Designing a nanobody against a streptococcal MafI family immunity protein

The target was a MafI family immunity protein from Streptococcus, or possibly one domain of it: MILQCEALISEVVLEYKVSIPPADYNTINNYLAHGEWGLAFELLCTVLEQDEIRITSVNYEKLVKLGTYFEYDSILWDGIQIVYSK

The starting nanobody, numbered sequentially rather than by an antibody scheme, was: QVQLQESGGGLVQAGGSLRLSCAASGTFYSIRIMGWYRQAPGKERELVASIFSNGLAEYADSVKGRFTISRDNAKNTVYLQMNSLKPEDTAVYYCAVDDLSGEHGSYQEVYWGQGTQVTVSS

Computed backbone of the complex, before any changes:
Amino acid sequence: MILQCEALISEVVLEYKVSIPPADYNTINNYLAHGEWGLAFELLCTVLEQDEIRITSVNYEKLVKLGTYFEYDSILWDGIQIVYSK
Amino acid sequence: QVQLQESGGGLVQAGGSLRLSCAASGTFYSIRIMGWYRQAPGKERELVASIFSNGLAEYADSVKGRFTISRDNAKNTVYLQMNSLKPEDTAVYYCAVDDLSGEHGSYQEVYWGQGTQVTVSS
């Protein structure tokens, strides 16, 4: 598989489960279960930005690949905060 | 419903260059990713390089600085320029494309070429 959309989205969602509101977590996973990968990605990016959930650069790169793949405008993820480790 | 036509493989001495081409035709919605994989005898197929429709490219560490991927969206064709070839680059090279449909990304189909042999002699 060139790009495994469900797996990439799931990895990010699971890593930040503690910080993601439970209702949004459930909605994202429901989108994934029904093959609505674009909707899952949109909601994930929205939640990460609105709730100011800081993510690693590795996970941010997953979002860039997904957004590029879905051909979304980069504004959807360019406001997400990144945690840089030394 | 996508047909891939690969070309450009062959035998070359170490230090040489080859250029692979792969043209996609047939029925598709939107080819989002085009790329090259390779498989040497007894090894797993590995990613060599891939490129998104907007030109964003990724490379395996083993080929960075030596290989360049590009695509022509008007022709639905992907290219791999392979420079400074080494015997360890010897493999069957497979073209792959990713066709995505559905407003919310509901249908993904991956198509593979038949493969073209690249042999680098020492």

All structures and effects on binding described here were predicted by computer, and none was measured.

The first mutant combined p.Ser30Tyr and p.Asp98Met, and much of the predicted affinity was lost. Ser30, in CDR1, had no stable contact, but Asp98, in CDR3, lay against the target's Tyr69 and hydrogen-bonded to it. The mutant could not be placed reliably. Methionine is a poor hydrogen-bonding partner, a plausible cause, though neither mutation was tested alone.

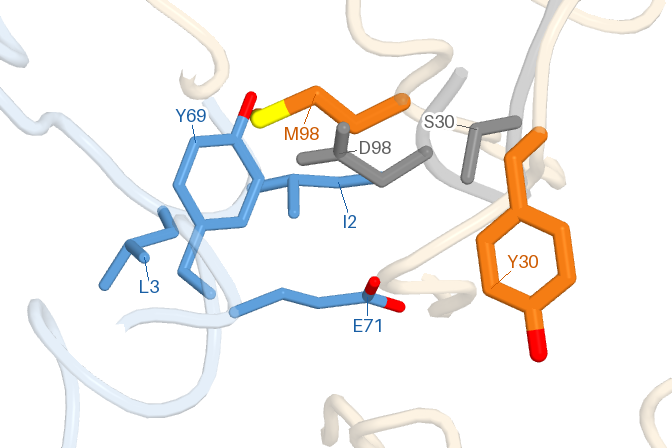
Mutations p.Ser30Tyr and p.Asp98Met with target Ile2, Leu3, Tyr69 and Glu71, showing old side chains in gray, new ones in orange and target residues in blue. Dashes in these pictures mark polar contacts in a single prediction; some don't hold up in repeat predictions, and the text doesn't count them.

Together, p.Asn54Thr and p.Val97Ala yielded a binder predicted to grip less firmly than the running best, still the starting design. Asn54 in CDR2 had only grazed the target's Thr68, and Val97 in CDR3 its Ile2. Such faint contacts do not explain the decline, and the new binding position was uncertain.

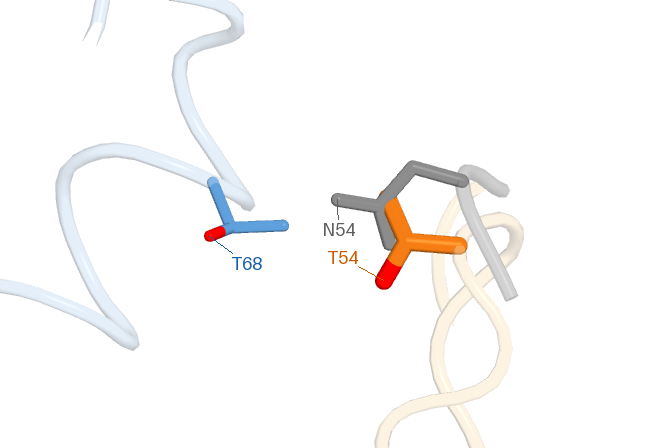
Mutation p.Asn54Thr beside target Thr68.

Pairing p.Val97Ile with p.Gly105Asp in CDR3 produced about equivalent predicted binding. Isoleucine brushed the target's Ile2 just as valine had. Gly105 had skimmed target Gly35, Trp37 and Phe70, whereas aspartate rested on Phe70. Meanwhile the binder's His104 lost its backbone hydrogen bond to target Gly38, so gain and loss may have cancelled. Neither mutation was kept.

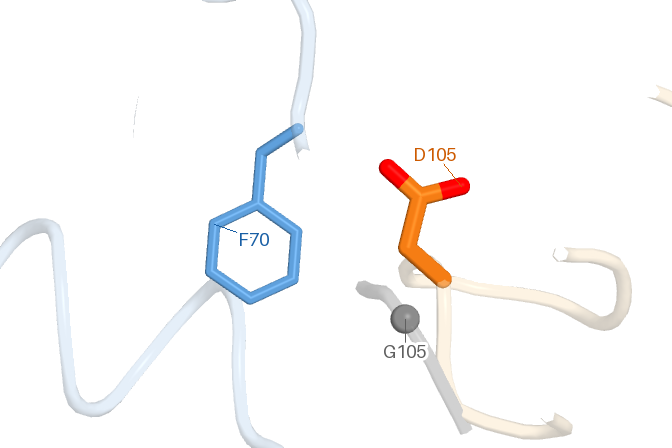
Mutation p.Gly105Asp beside target Phe70.

With p.Asp98His and p.Leu100Asn, the binder likely ranked far below the running best, and no dependable arrangement emerged. Asp98 had hydrogen-bonded to the target's Tyr69, while Leu100 leaned on Tyr69 and Phe70. Losing the carboxylate could have hurt, as could putting a polar amide against two aromatic rings.

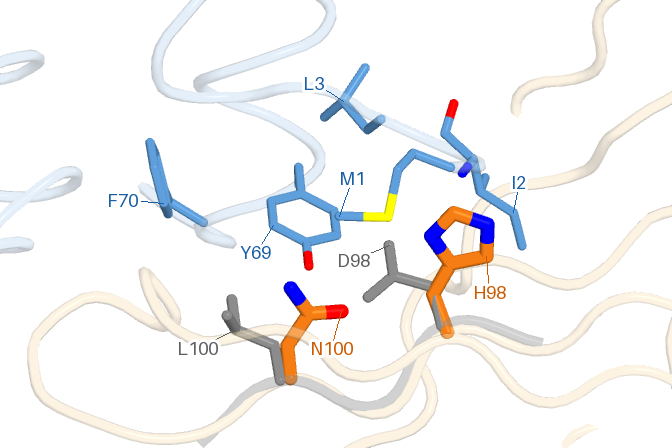
Mutations p.Asp98His and p.Leu100Asn, overlaid on the earlier design's pose, with target Ile2, Tyr69 and Phe70.

As a result of p.Ser30Leu in CDR1 and p.Glu103Asp in CDR3, predicted affinity fell. Neither original residue had a lasting hold on the target, and the mutant's placement was unclear, so the contacts offer no explanation.

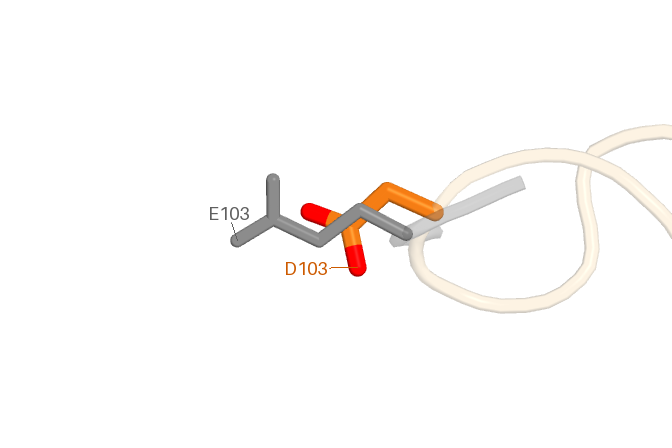
Mutation p.Glu103Asp, with no target residue near enough to draw.

The mutations p.Ile33Leu and p.Ala96Glu gave a looser expected grip than the running best. Ile33 in CDR1 had nestled against the target's Ile2, Leu3 and Tyr69, with Ala96 of CDR3 also on Ile2. The complex could no longer be modelled with confidence. Leucine's different branching or glutamate's charge might each have disturbed this hydrophobic patch.

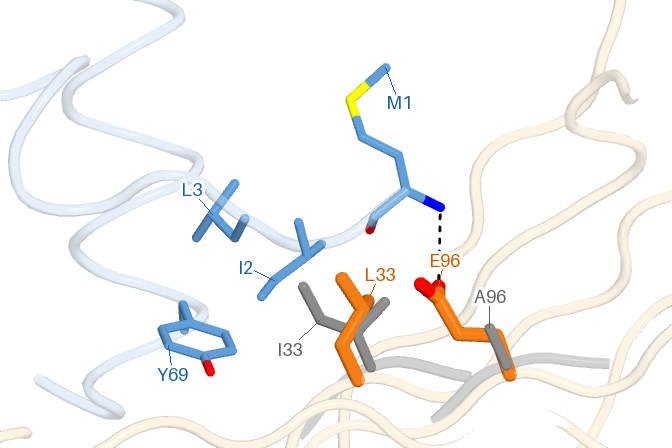
Mutations p.Ile33Leu and p.Ala96Glu with target Met1, Ile2, Leu3 and Tyr69.

On its own, p.Asp98Glu produced weaker predicted binding and left the binder's position in doubt. Glutamate keeps the charge but adds a carbon, which suggests that the hydrogen bond to the target's Tyr69 depended on aspartate's particular reach.

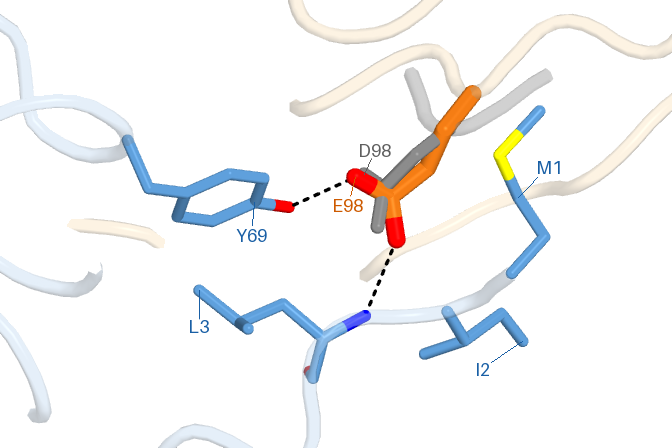
Mutation p.Asp98Glu with target Ile2, Leu3 and Tyr69.

With p.Phe52Tyr and p.Asp98Glu together, the binder likely ranked below the running best, again without a trustworthy structure. Phe52 in CDR2 had lain across the target's Thr68 and Tyr69, and Asp98 had bonded to that same tyrosine. Since p.Asp98Glu already hurt alone, this mutant said little about the added hydroxyl.

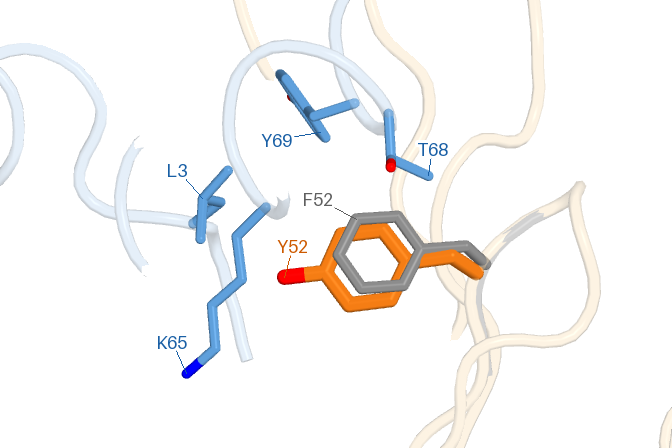
Mutation p.Phe52Tyr with target Lys65, Thr68 and Tyr69.

As a result of p.Phe52Leu and p.Ser106Gln, some predicted affinity was lost, and the binder found no convincing position. Leucine may have covered the target's Thr68 and Tyr69 less well than a flat ring. However, Ser106 in CDR3 had sat at the fringe of target Gly35 and Glu36, where the larger glutamine could also have interfered.

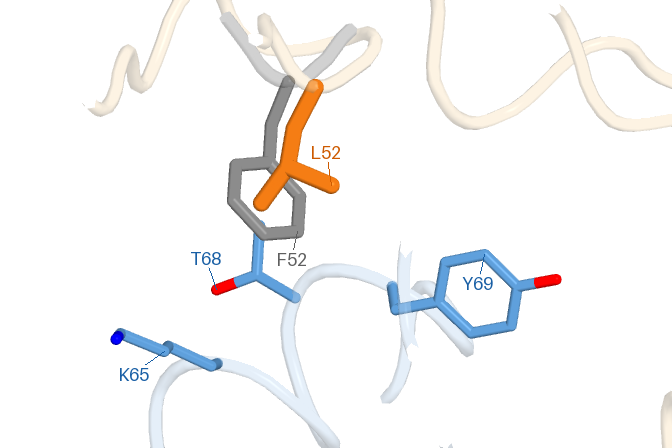
Mutation p.Phe52Leu with target Lys65, Thr68 and Tyr69.

Combining p.Val97Trp and p.Asp98Phe yielded a binder predicted to grip far less firmly, with no reliable placement. Val97 had hardly reached the target's Ile2, and Asp98 had bonded to its Tyr69. Phenylalanine cannot make that bond, and two adjacent bulky rings may also have crowded the base of CDR3.

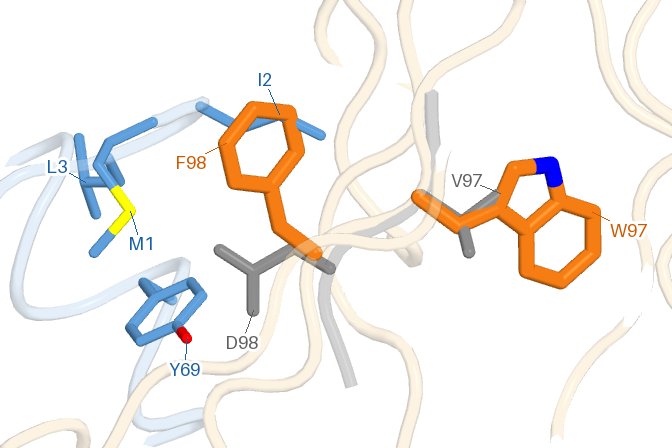
Mutations p.Val97Trp and p.Asp98Phe, overlaid on the earlier design's pose, with target Ile2, Leu3 and Tyr69.

In CDR2, p.Ser53Asp produced looser predicted binding than the running best. Serine had hydrogen-bonded to the target's Glu71. The mutant's structure was too uncertain to read, but aspartate would put one negative charge beside another, making repulsion a likely cause.

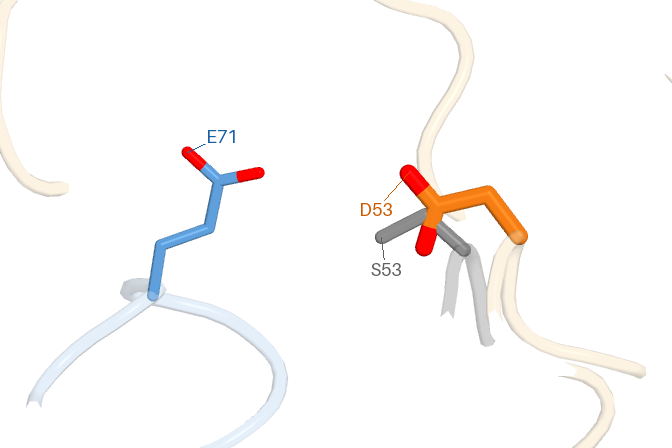
Mutation p.Ser53Asp beside target Glu71.

With p.Leu56Met and p.Gly105Val, the binder likely ranked above the running best. Leu56 in CDR2 had only brushed the target's Thr68, while the longer, flexible methionine lay along helical Val64, Lys65 and Thr68. Val105 replaced glycine's glancing contacts with a firmer one on target Trp37. The backbone hydrogen bond to target Gly38 passed from the binder's His104 to its Glu103, which also met target Tyr72. Added nonpolar contact at either site could explain the gain. Both mutations were carried forward.

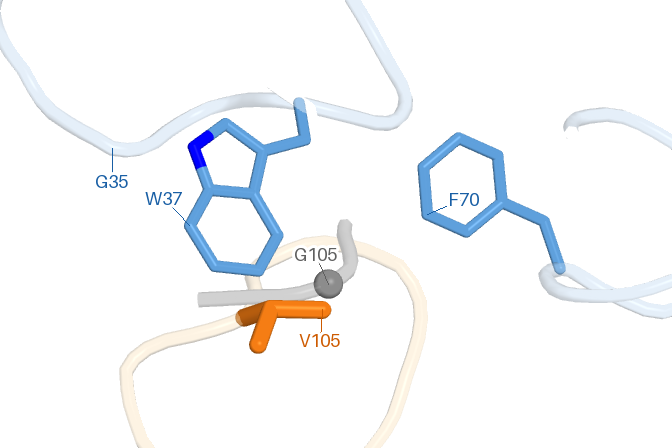
Mutation p.Gly105Val with target Gly35, Trp37 and Phe70.

As a result of p.Val105Glu, predicted affinity dropped relative to the new running best. The side chain left the target's Trp37 for Phe70, where aspartate had also gone. The binder's His104 regained its bond to target Gly38, and its Ile33 and Leu100 picked up Ile2 and Phe70, but binder Ile33, Tyr37 and Ala96 all let go of target Met1. A small hydrophobic group seemed to suit this aromatic neighbourhood better than an acid.

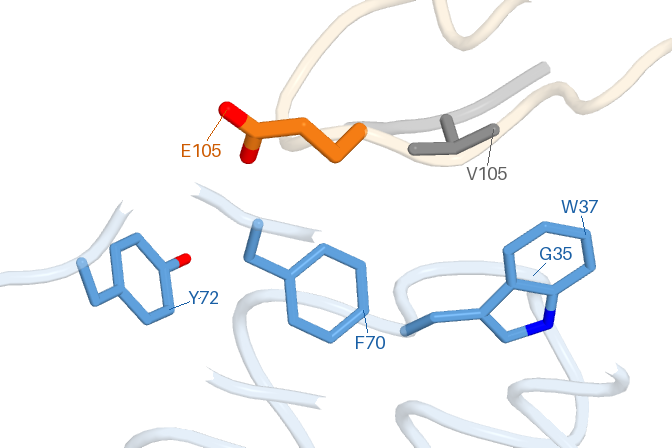
Mutation p.Val105Glu with target Gly35, Trp37, Phe70 and Tyr72.

Made alone, p.Phe52Tyr yielded a much weaker expected grip than the running best. Phe52 had been resting on the target's Lys65, Thr68 and Tyr69, and the mutant could not be positioned with any certainty. The extra hydroxyl may have lacked room or a polar partner against this helix.

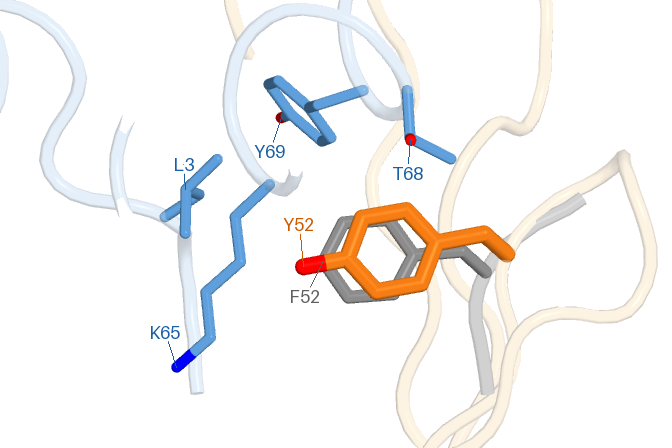
Mutation p.Phe52Tyr with target Leu3, Lys65, Thr68 and Tyr69.

The mutation p.Ser53Arg produced tighter predicted binding. Serine's hydrogen bond to the target's Glu71 gave way to a salt bridge. Set beside the decline with aspartate, this pointed to charge complementarity at position 53. Arg53 joined the running best.

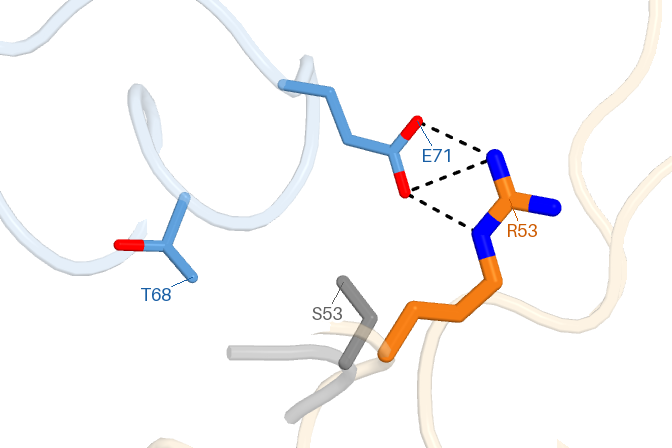
Mutation p.Ser53Arg with target Thr68 and Glu71.

With p.Tyr29Ser and p.His104Lys, the binder likely ranked far above the running best. Position 29 in CDR1 had no consistent contact before or after. His104 had skirted the target's Gly35, Glu36 and Leu39, whereas lysine settled against Glu36 and Leu39. The binder's Asp98 also gained contact with target Ile2, and its Leu100 with Phe70. Lysine's hydrocarbon stem and positive tip plausibly suit a leucine and a glutamate, but no salt bridge appeared, and Ser29 may have helped indirectly. Both mutations were kept.

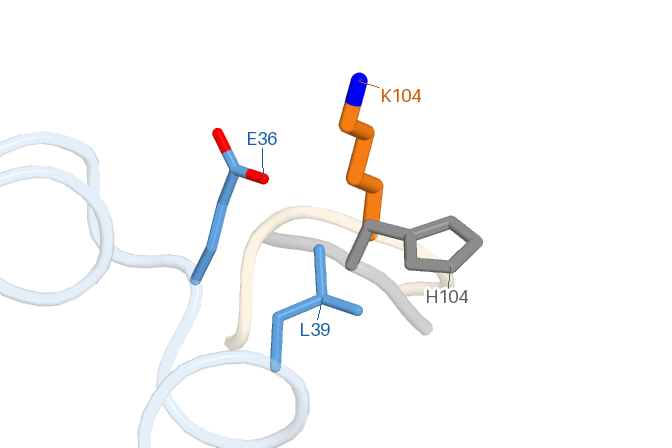
Mutation p.His104Lys with target Glu36 and Leu39.

As a result of p.Phe52Tyr and p.Val105Gly, predicted affinity declined. Tyr52 stayed on the target's Thr68 and Tyr69 but missed Lys65. Val105 had by now been resting on target Gly35, while glycine merely grazed Trp37, Gly38 and Phe70. The binder's Lys104 gained a backbone hydrogen bond to target Gly38, but its Ser106 lost both a backbone bond to Gly35 and contact with Trp37. Either mutation could have contributed, and valine may have been helping to shape the loop.

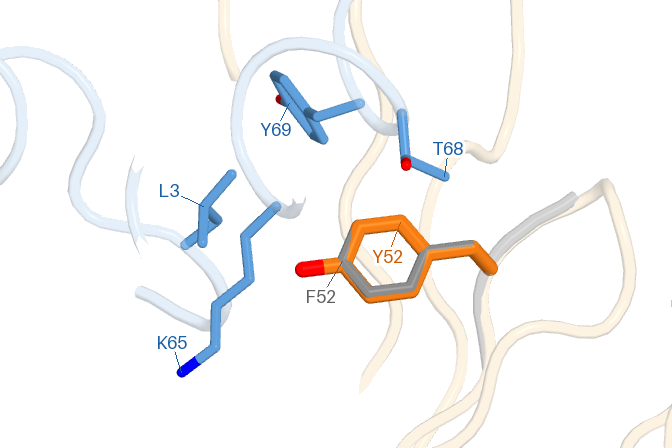
Mutation p.Phe52Tyr with target Lys65, Thr68 and Tyr69.

In CDR3, p.Gln108Thr yielded a binder predicted to grip far less firmly than the running best. Glutamine had lain against the target's Trp37 while hydrogen-bonding to Tyr69 and the backbone of Leu3. Threonine kept only the Trp37 contact, probably being too short to bridge the others. Binder Met56, Leu100 and Val105 also lost touch with target Lys65, Phe70 and Gly35, respectively.

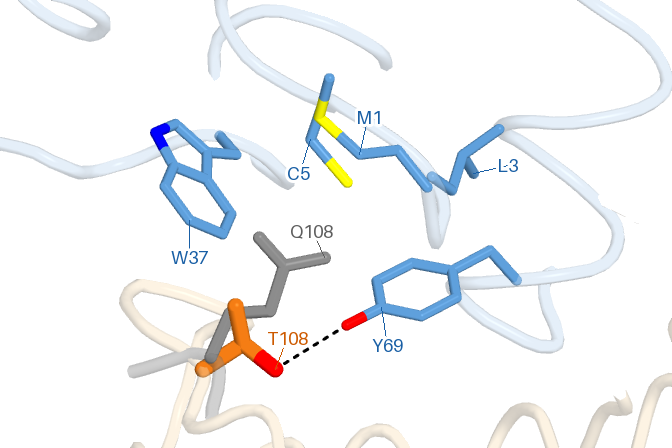
Mutation p.Gln108Thr with target Leu3, Trp37 and Tyr69.

In CDR1, p.Ile33Phe produced much looser predicted binding. Isoleucine had fitted against the target's Ile2, Leu3 and Tyr69, and phenylalanine missed Leu3. The binder's Asp98 also parted from target Ile2, and its Val110 from Met1. The larger, rigid ring may have nudged the target's N-terminus away, suggesting that shape mattered here as well as hydrophobicity.

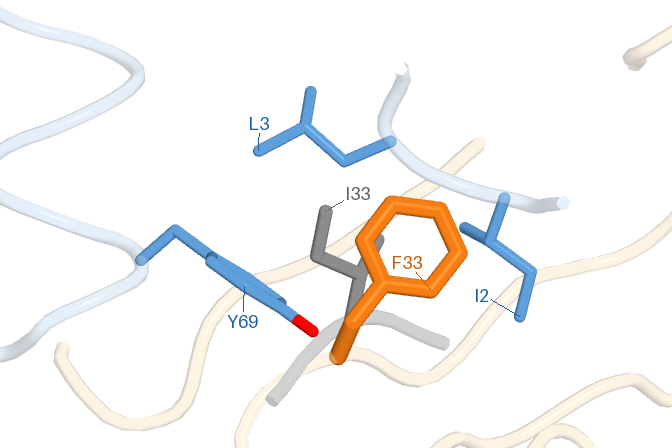
Mutation p.Ile33Phe with target Ile2, Leu3 and Tyr69.

The best design overall carried p.Tyr29Ser, p.Ser53Arg, p.Leu56Met, p.His104Lys and p.Gly105Val. It was predicted to bind far better than the start, with a confidently modelled interface. Its sequence was: QVQLQESGGGLVQAGGSLRLSCAASGTFSSIRIMGWYRQAPGKERELVASIFRNGMAEYADSVKGRFTISRDNAKNTVYLQMNSLKPEDTAVYYCAVDDLSGEKVSYQEVYWGQGTQVTVSS

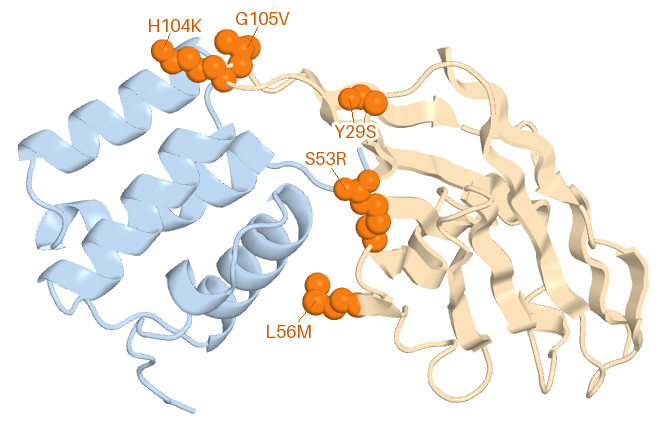
The final complex, with the target in pale blue, the binder in pale orange and side chains that differ from the start as orange spheres.

The predictions favored a binder built around the target's Tyr69. Binder Ile33, Phe52 and Leu100 supplied hydrophobic contact there, Asp98 and Gln108 supplied hydrogen bonds, and Arg32 bonded to the backbone of Tyr69 and Phe70. The preferences looked exact: a short acid at 98, a long amide at 108, a branched aliphatic side chain at 33 and a plain phenyl ring at 52. Binder Ile33, Ala96 and Val110 also covered the target's nonpolar N-terminus.

Around that core, the predictions favored a positive charge at binder position 53, facing target Glu71, and the best design retained the salt bridge from its Glu58 to target Lys65. They also favored methionine at 56 along the Lys65 and Thr68 helix, and lysine at 104 with valine at 105 against the stretch from Gly35 to Leu39, although these three first arrived in paired mutations. They argued against an acid at 53, glutamate in place of Val105, a ring at 33, tyrosine at 52, shortening Gln108 and replacing Asp98, even with glutamate.